# Nanobody substitutions against an AMP-binding enzyme C-terminal domain

A binder at this site must cover nonpolar side chains while accommodating the charged ones around them. The target, an AMP-binding enzyme C-terminal domain-containing protein from Gammaproteobacteria, presents a helix and a neighboring strand on which valine, leucine and isoleucine lie among arginines and glutamates. All structures and outcomes here are computed, with each effect judged from a predicted interface rather than measured.

Target sequence: MQEHPAVLESGVVGLTDEHNLIKPVAYIVLKDGFTPSPELVLELQTFVRENTAPYKYPRRIEFVDALPKTATGKIQRFKLREM

Starting nanobody: QVQLQESGGGLVQPGGSLRLSCAASGDTSSISLMGWYRQAPGHQRELVAVKSSDDFERYTESVKGRFTISRDNARKMVYLQMNSLKPEDTAVYYCNALDMTRVPGYYDLDEYWGQGTQVTVSS

Predicted structure:
Amino acid sequence: MQEHPAVLESGVVGLTDEHNLIKPVAYIVLKDGFTPSPELVLELQTFVRENTAPYKYPRRIEFVDALPKTATGKIQRFKLREM
Amino acid sequence: QVQLQESGGGLVQPGGSLRLSCAASGDTSSISLMGWYRQAPGHQRELVAVKSSDDFERYTESVKGRFTISRDNARKMVYLQMNSLKPEDTAVYYCNALDMTRVPGYYDLDEYWGQGTQVTVSS
Repeated sequence: MQEHPAVLESGVVGLTDEHNLIKPVAYIVLKDGFTPSPELVLELQTFVRENTAPYKYPRRIEFVDALPKTATGKIQRFKLREM
Repeated sequence: QVQLQESGGGLVQPGGSLRLSCAASGDTSSISLMGWYRQAPGHQRELVAVKSSDDFERYTESVKGRFTISRDNARKMVYLQMNSLKPEDTAVYYCNALDMTRVPGYYDLDEYWGQGTQVTVSS
């Protein structure tokens, strides 16, 4: 996901749905000049599908302003699970 | 729910052609992307071609110029015309449909798969 031209940074986590199943959820921070849209979602999902196995395909794409990070700049995936 | 039914697979000689068809039925109103994936023995399922209801389409590099995807949005059909077939195209071909739902704050992506149709290219 981070290799896509529109993506500044991204994080993928497993979240438990209402049926107690874990689904991949992608959180995306876009570069300046890009805005969320259905067309962009299709482009991002297709990019993932070209580069990963089916079990890794996101079941949800959420656009956020920033990802939670440590003081050293590492993404805190446990905080993504709380979002 | 969406059901997908593939047809058109078979045995063909190298250089031959096949046309795969996939019919979507059920709650098809929010299907945004349809396409074809394939899986050869011992390999992971891979994208072959996808097409939206508009002009968005993509092909894996190894099939560009040989395969063409098309959609009939009114009939909820997607087709794969496969020309100049090679032995390395041998695989089970799966139809896929992506249902995209916008919810406040995010997009939910549900996908549906067909049962697969065998394509075998051998002399």

Numbering is sequential along each chain. Substitutions are in the binder, and each variant is compared with the baseline, the best design so far.

## S32Q

Binder Ser32, in CDR1, only grazes target Leu42. Following S32Q, the complex is predicted to be about equally stable, and the baseline stands. Glutamine also only grazes Leu42, so its extra length appears to add nothing.

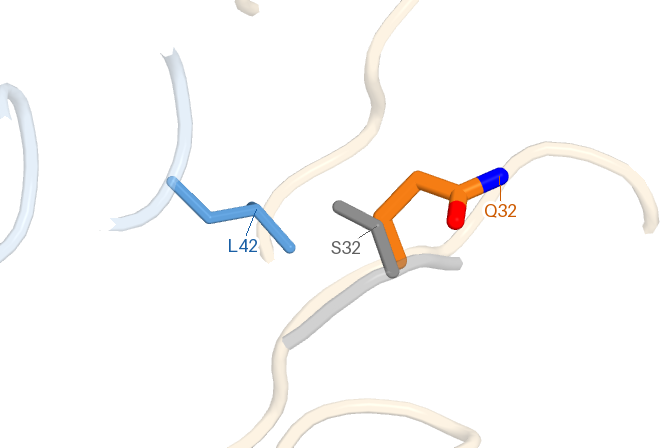
S32Q beside target Leu42, with the old side chain gray, the new one orange and target residues blue, as in all close-ups. The close-ups each come from a single predicted structure, whose polar contacts are dashed; a bond that most other predictions lack is treated as absent in the text.

## L109Y

Binder Leu109, in CDR3, lies against target Val41, Gln45, Arg59 and Ile61, and shares a backbone hydrogen bond with Arg59. L109Y is predicted to harm binding and is dropped. No reliable pose emerges. Tyrosine's hydroxyl may be hard to accommodate beside the nonpolar Val41 and Ile61.

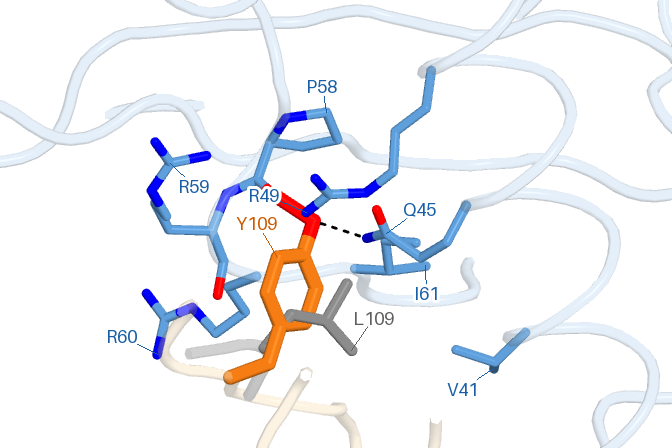
L109Y with target Val41, Gln45, Arg59 and Ile61.

## N96V

Binder Asn96, in CDR3, hydrogen-bonds to target Arg49. N96V is a large predicted loss for binding and is discarded. Valine cannot form that bond, but with the pose uncertain, the cause could equally be its branched shape disturbing the base of the loop.

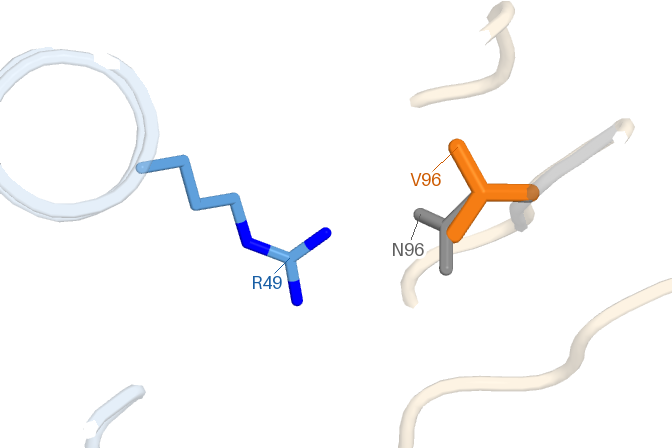
N96V overlaid on the baseline pose, with target Arg49.

## L33Y, D108Q and L109I

Binder Leu33 in CDR1 brushes target Leu42 and Thr46, Asp108 forms a salt bridge with target Arg60, and Leu109 sits between helix and strand. The triple mutant shows sharply diminished predicted binding and is set aside. Its placement is unresolved. Lost charge, added bulk and altered branching are all possible causes.

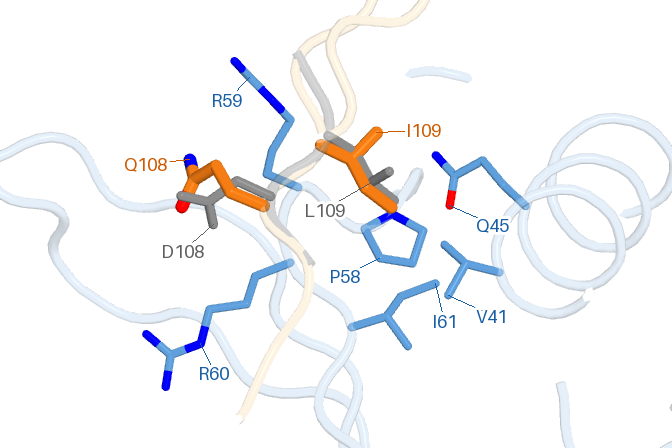
L109I and D108Q with target Val41, Gln45, Arg59, Arg60 and Ile61.

## Y107F

Binder Tyr107, in CDR3, rests on target Pro38, Val41 and Phe63 and pairs its backbone with Ile61. With Y107F, the binder is expected to bind about as strongly as the baseline, which is retained. Phenylalanine keeps these contacts and adds target Ser37, while binder Leu47 meets target Glu50. The hydroxyl thus seems dispensable on this nonpolar patch.

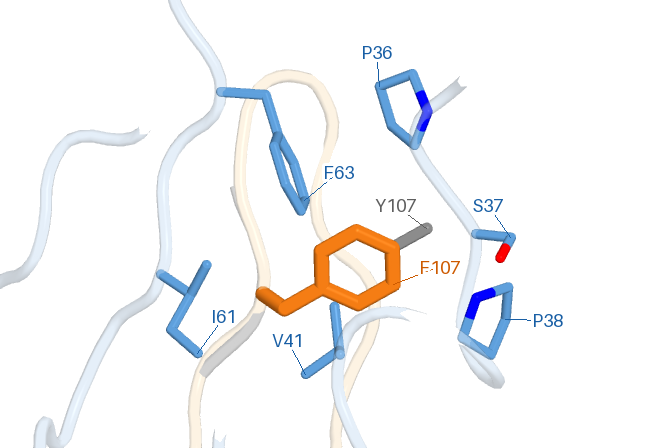
Y107F with target Ser37, Pro38, Val41, Ile61 and Phe63.

## F56W, M100I and Y106D

Binder Phe56 in CDR2 contacts target Glu43 and Thr46. In CDR3, Met100 covers target Pro38, Val41 and Leu42, while Tyr106 lies along Arg60 and Glu62, hydrogen-bonding to the arginine. Following these substitutions, the modelled complex is far less stable, and none is kept. There is no dependable pose. Aspartate might repel Glu62, but its effect is not isolated.

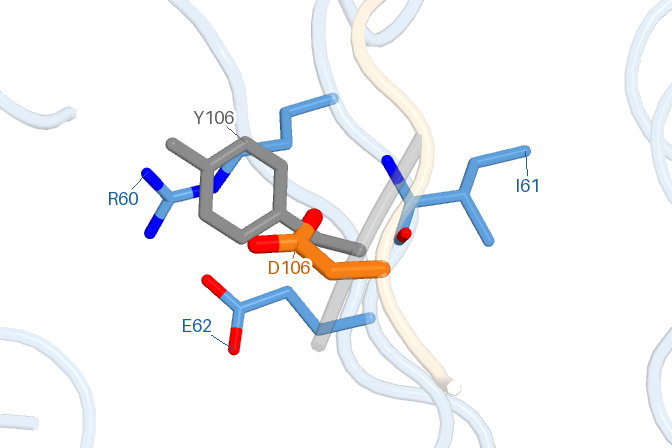
Y106D with target Arg60, Ile61 and Glu62.

## L33F, R58W and L98I

Binder Leu33 skims the target helix, Arg58 in CDR2 leans on target Thr46, and Leu98 in CDR3 lightly touches target Leu42, Gln45 and Arg49. For predicted binding, this combination is very harmful and is rejected. The binder has no settled position. Crowding against the helix is plausible, though no single substitution can be blamed.

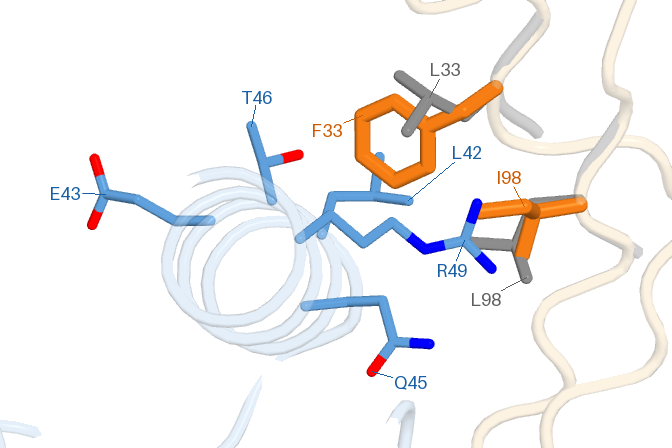
L33F and L98I overlaid on the baseline pose, with target Leu42, Gln45, Thr46 and Arg49.

## Y107H

Binder Tyr107 covers the patch formed by target Pro38, Val41 and Phe63. Y107H is a large computed loss for binding, so tyrosine stays. No credible pose is found. Since phenylalanine is tolerated, histidine's smaller, more polar ring probably suits this hydrophobic surface poorly.

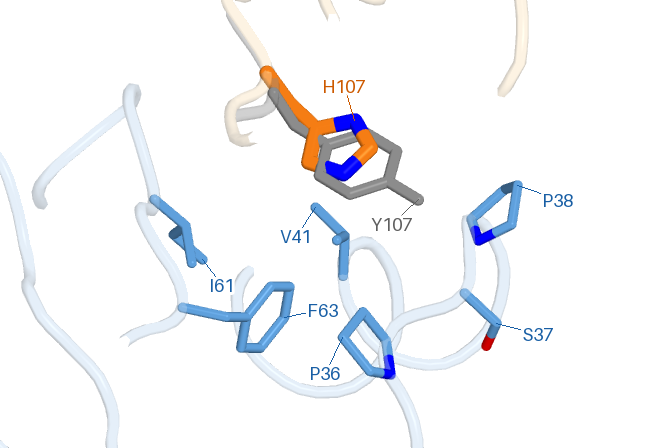
Y107H with target Pro38, Val41, Ile61 and Phe63.

## R58H, N96I and L109Q

Binder Arg58 contacts target Thr46, Asn96 bonds to target Arg49, and Leu109 covers target Val41 and Ile61. Predicted binding of this mutant is greatly diminished, leaving the baseline unchanged. The pose is indeterminate. The variant echoes N96V and puts an amide on nonpolar surface, but the contributions cannot be separated.

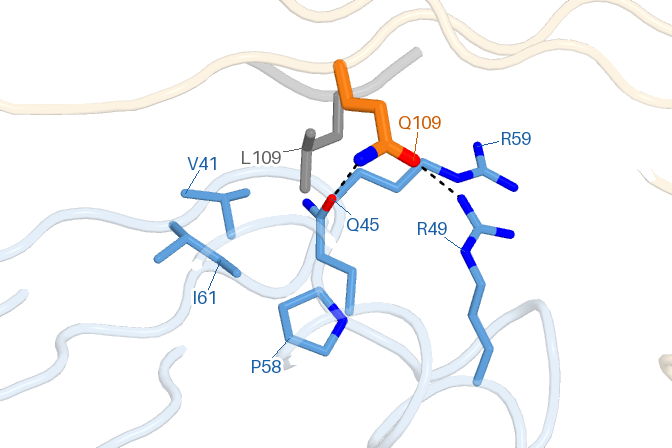
L109Q with target Val41, Gln45, Arg59 and Ile61.

## L98F

Binder Leu98 makes only glancing contact with target Leu42, Gln45 and Arg49. The L98F variant is predicted to bind far more weakly than the baseline and is not pursued. It yields no trustworthy pose. Light contact need not mean spare room, and a rigid ring may not fit here.

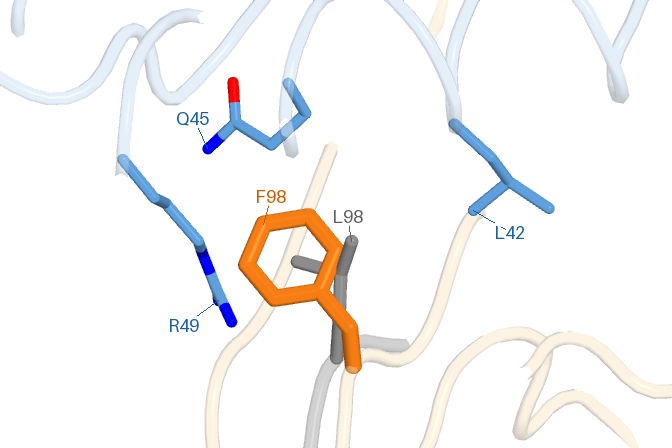
L98F with target Leu42, Gln45 and Arg49.

## F56R

Binder Phe56 lies against target Glu43 and Thr46. Following F56R, the computed complex is about equally stable, and phenylalanine is retained. Arginine forms a salt bridge with Glu43, and binder Leu47 and Ser52 reach target Glu50 and Leu42, respectively. Binder Tyr37 switches its hydrogen bond from target Arg49 to Tyr57, while binder Asn96 releases Arg49 and binder Arg45 leaves target Pro54. These changes appear to cancel.

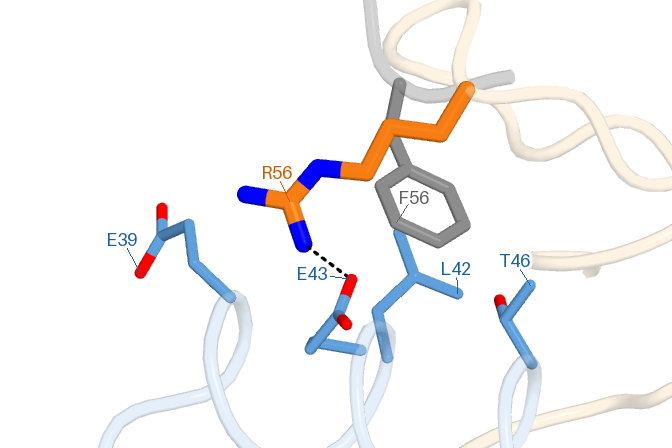
F56R with target Leu42, Glu43 and Thr46.

## L109F

Binder Leu109 sits among target Val41, Gln45, Arg59 and Ile61. For predicted binding, L109F is highly beneficial, and this variant becomes the baseline. Phenylalanine keeps the same partners and the backbone bond, while binder Ser32, Tyr37 and Leu98 settle against target Leu42, Tyr57 and Gln45, respectively. The ring probably fills the space better, and the contrast with tyrosine implicates the hydroxyl in that earlier loss.

The bond from binder Asn96 to target Arg49 disappears here, so its absence alone is unlikely to explain N96V.

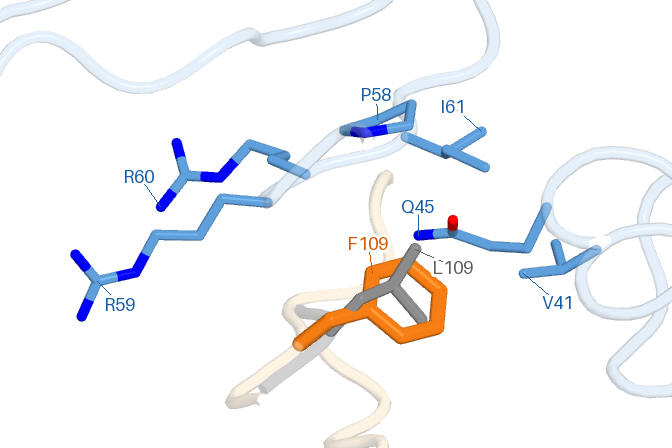
L109F with target Val41, Gln45, Arg59 and Ile61.

## E111D

In the new baseline, binder Glu111 in CDR3 forms a salt bridge with target Arg49. E111D is a predicted gain for binding and is carried forward. Aspartate keeps the bridge, and binder Phe109 adds a backbone hydrogen bond to target Arg59, although binder Leu98 slips off target Gln45. The shorter acid may seat the loop better against the strand.

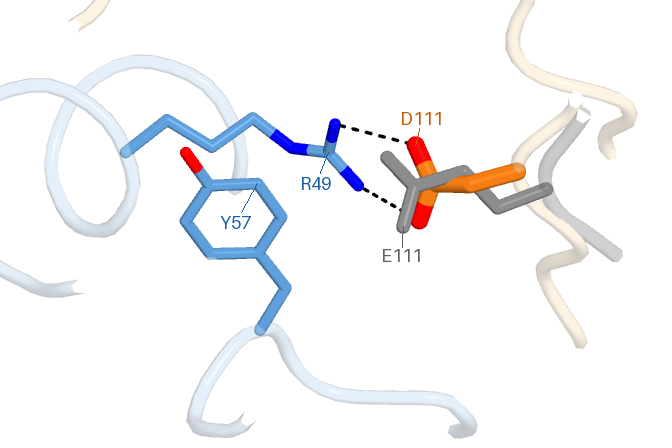
E111D with target Arg49 and Tyr57.

## Y106I

Binder Tyr106 now rests on target Arg60 and Glu62 without its earlier hydrogen bond. In the Y106I mutant, predicted binding is essentially preserved, and the baseline stands. Isoleucine touches the same residues, suggesting that an aromatic ring is unnecessary. Elsewhere, binder Met100 gains contact with target Val41, and binder Trp113 loses target Tyr57.

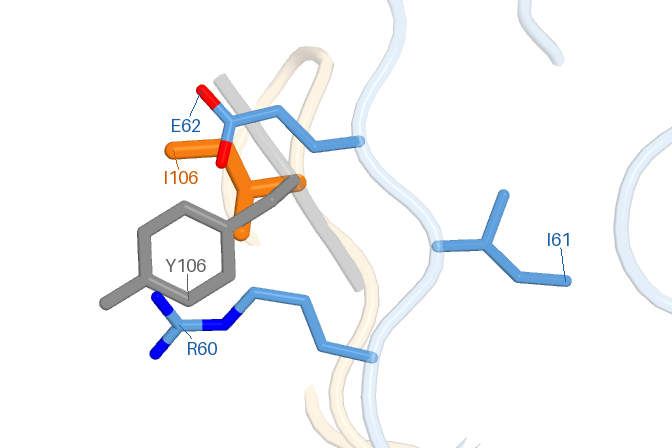
Y106I with target Arg60, Ile61 and Glu62.

## S32I, F56V and D108W

Binder Ser32 contacts target Leu42, Phe56 contacts target Glu43 and Thr46, and Asp108 pairs with target Arg60. This variant is expected to bind far more weakly than the baseline and is discarded.

Ile32 still touches Leu42, Val56 has no stable contact, and Trp108 lies on target Arg59 and Arg60 without a salt bridge. Binder Leu33, Leu98 and Phe109 gain packing, but Tyr37 loses its bond to target Arg49 and Tyr107 leaves target Pro38. The added packing apparently cannot offset these combined losses.

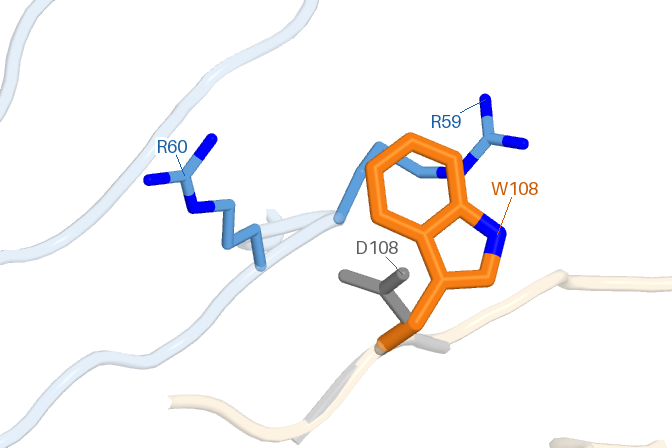
D108W with target Arg59 and Arg60.

## S32L, Y106M and D111Q

Binder Ser32 touches target Leu42, Tyr106 lies along target Arg60 and Glu62, and Asp111 pairs with target Arg49. Following these substitutions, the predicted complex is much less stable, and all are dropped. No clear pose results. Other substitutions at 32 and 106 are tolerated singly, which makes the lost charge at 111 a suspect, though an unconfirmed one.

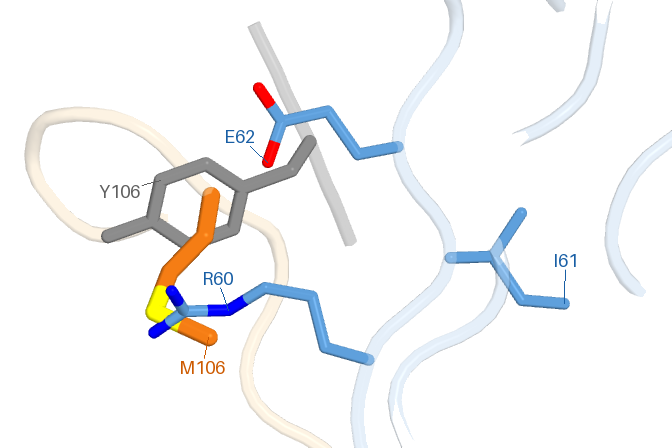
Y106M overlaid on the baseline pose, with target Arg60, Ile61 and Glu62.

## R102Q

Binder Arg102, in CDR3, has no consistent target contact. R102Q is predicted to be inconsequential for binding and is not adopted. Glutamine just reaches target Pro38, and binder Phe109 loses contact with target Gln45. The position appears peripheral.

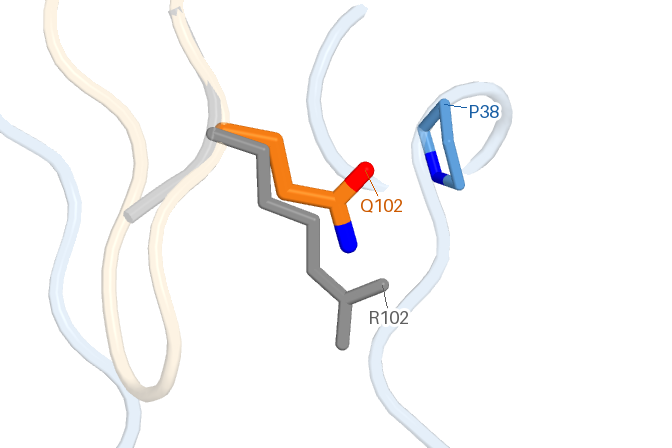
R102Q with target Pro38.

## V103G, G105L and Y106I

In the binder's CDR3, Val103 makes no lasting contact, Gly105 grazes target Glu62 and Phe63, and Tyr106 rests on target Arg60 and Glu62. Together, the substitutions are a predicted gain for binding, and all are kept.

Leu105 meets target Pro36 and forms a backbone hydrogen bond with Phe63, extending the pairing along the strand. Ile106 keeps tyrosine's partners, Gly103 stays clear of the target, and binder Arg102 approaches the like-charged target Arg60. Because Y106I alone is neutral, the gain probably involves Leu105, added flexibility at Gly103, or both.

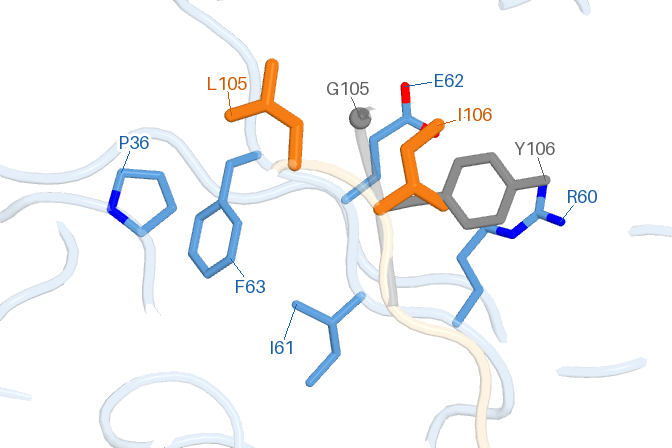
Y106I and G105L with target Pro36, Arg60, Glu62 and Phe63.

## What the predictions favor

The best design carries V103G, G105L, Y106I, L109F and E111D. Its interface is confidently modelled, and its predicted binding is far better than that of the starting nanobody.

Final sequence: QVQLQESGGGLVQPGGSLRLSCAASGDTSSISLMGWYRQAPGHQRELVAVKSSDDFERYTESVKGRFTISRDNARKMVYLQMNSLKPEDTAVYYCNALDMTRGPLIYDFDDYWGQGTQVTVSS

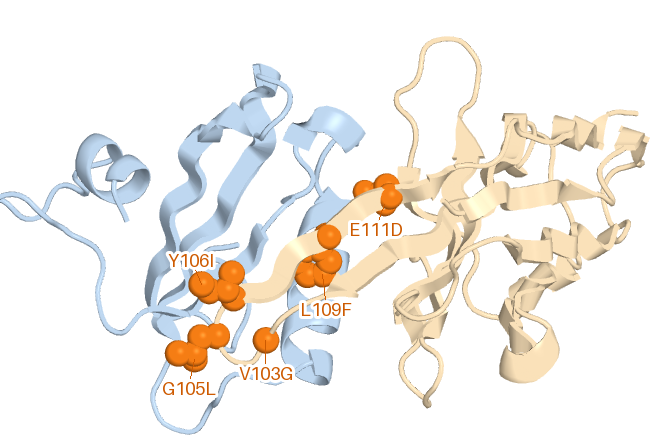
The final complex, with the target pale blue, the binder pale orange and side chains that differ from the start as orange spheres.

The predictions favor a CDR3 that pairs with the target strand, through backbone bonds from binder positions 105, 107 and 109 to target Phe63, Ile61 and Arg59. Phenylalanine is the best residue tried at 109, and tyrosine or phenylalanine suits 107. Met100 covers the target helix, Leu105 reaches target Pro36, and 106 accepts tyrosine or isoleucine.

Around this core, binder Asp108, Asp110 and Asp111 pair with target Arg60, Arg59 and Arg49, respectively. Aspartate is preferred to glutamate at 111, though removal of an acid is only tested alongside other substitutions. In CDR2, position 56 accepts phenylalanine or arginine opposite target Glu43.

The clearest substitutions to avoid, according to the predictions, are tyrosine at 109, histidine at 107, phenylalanine at 98 and valine at 96.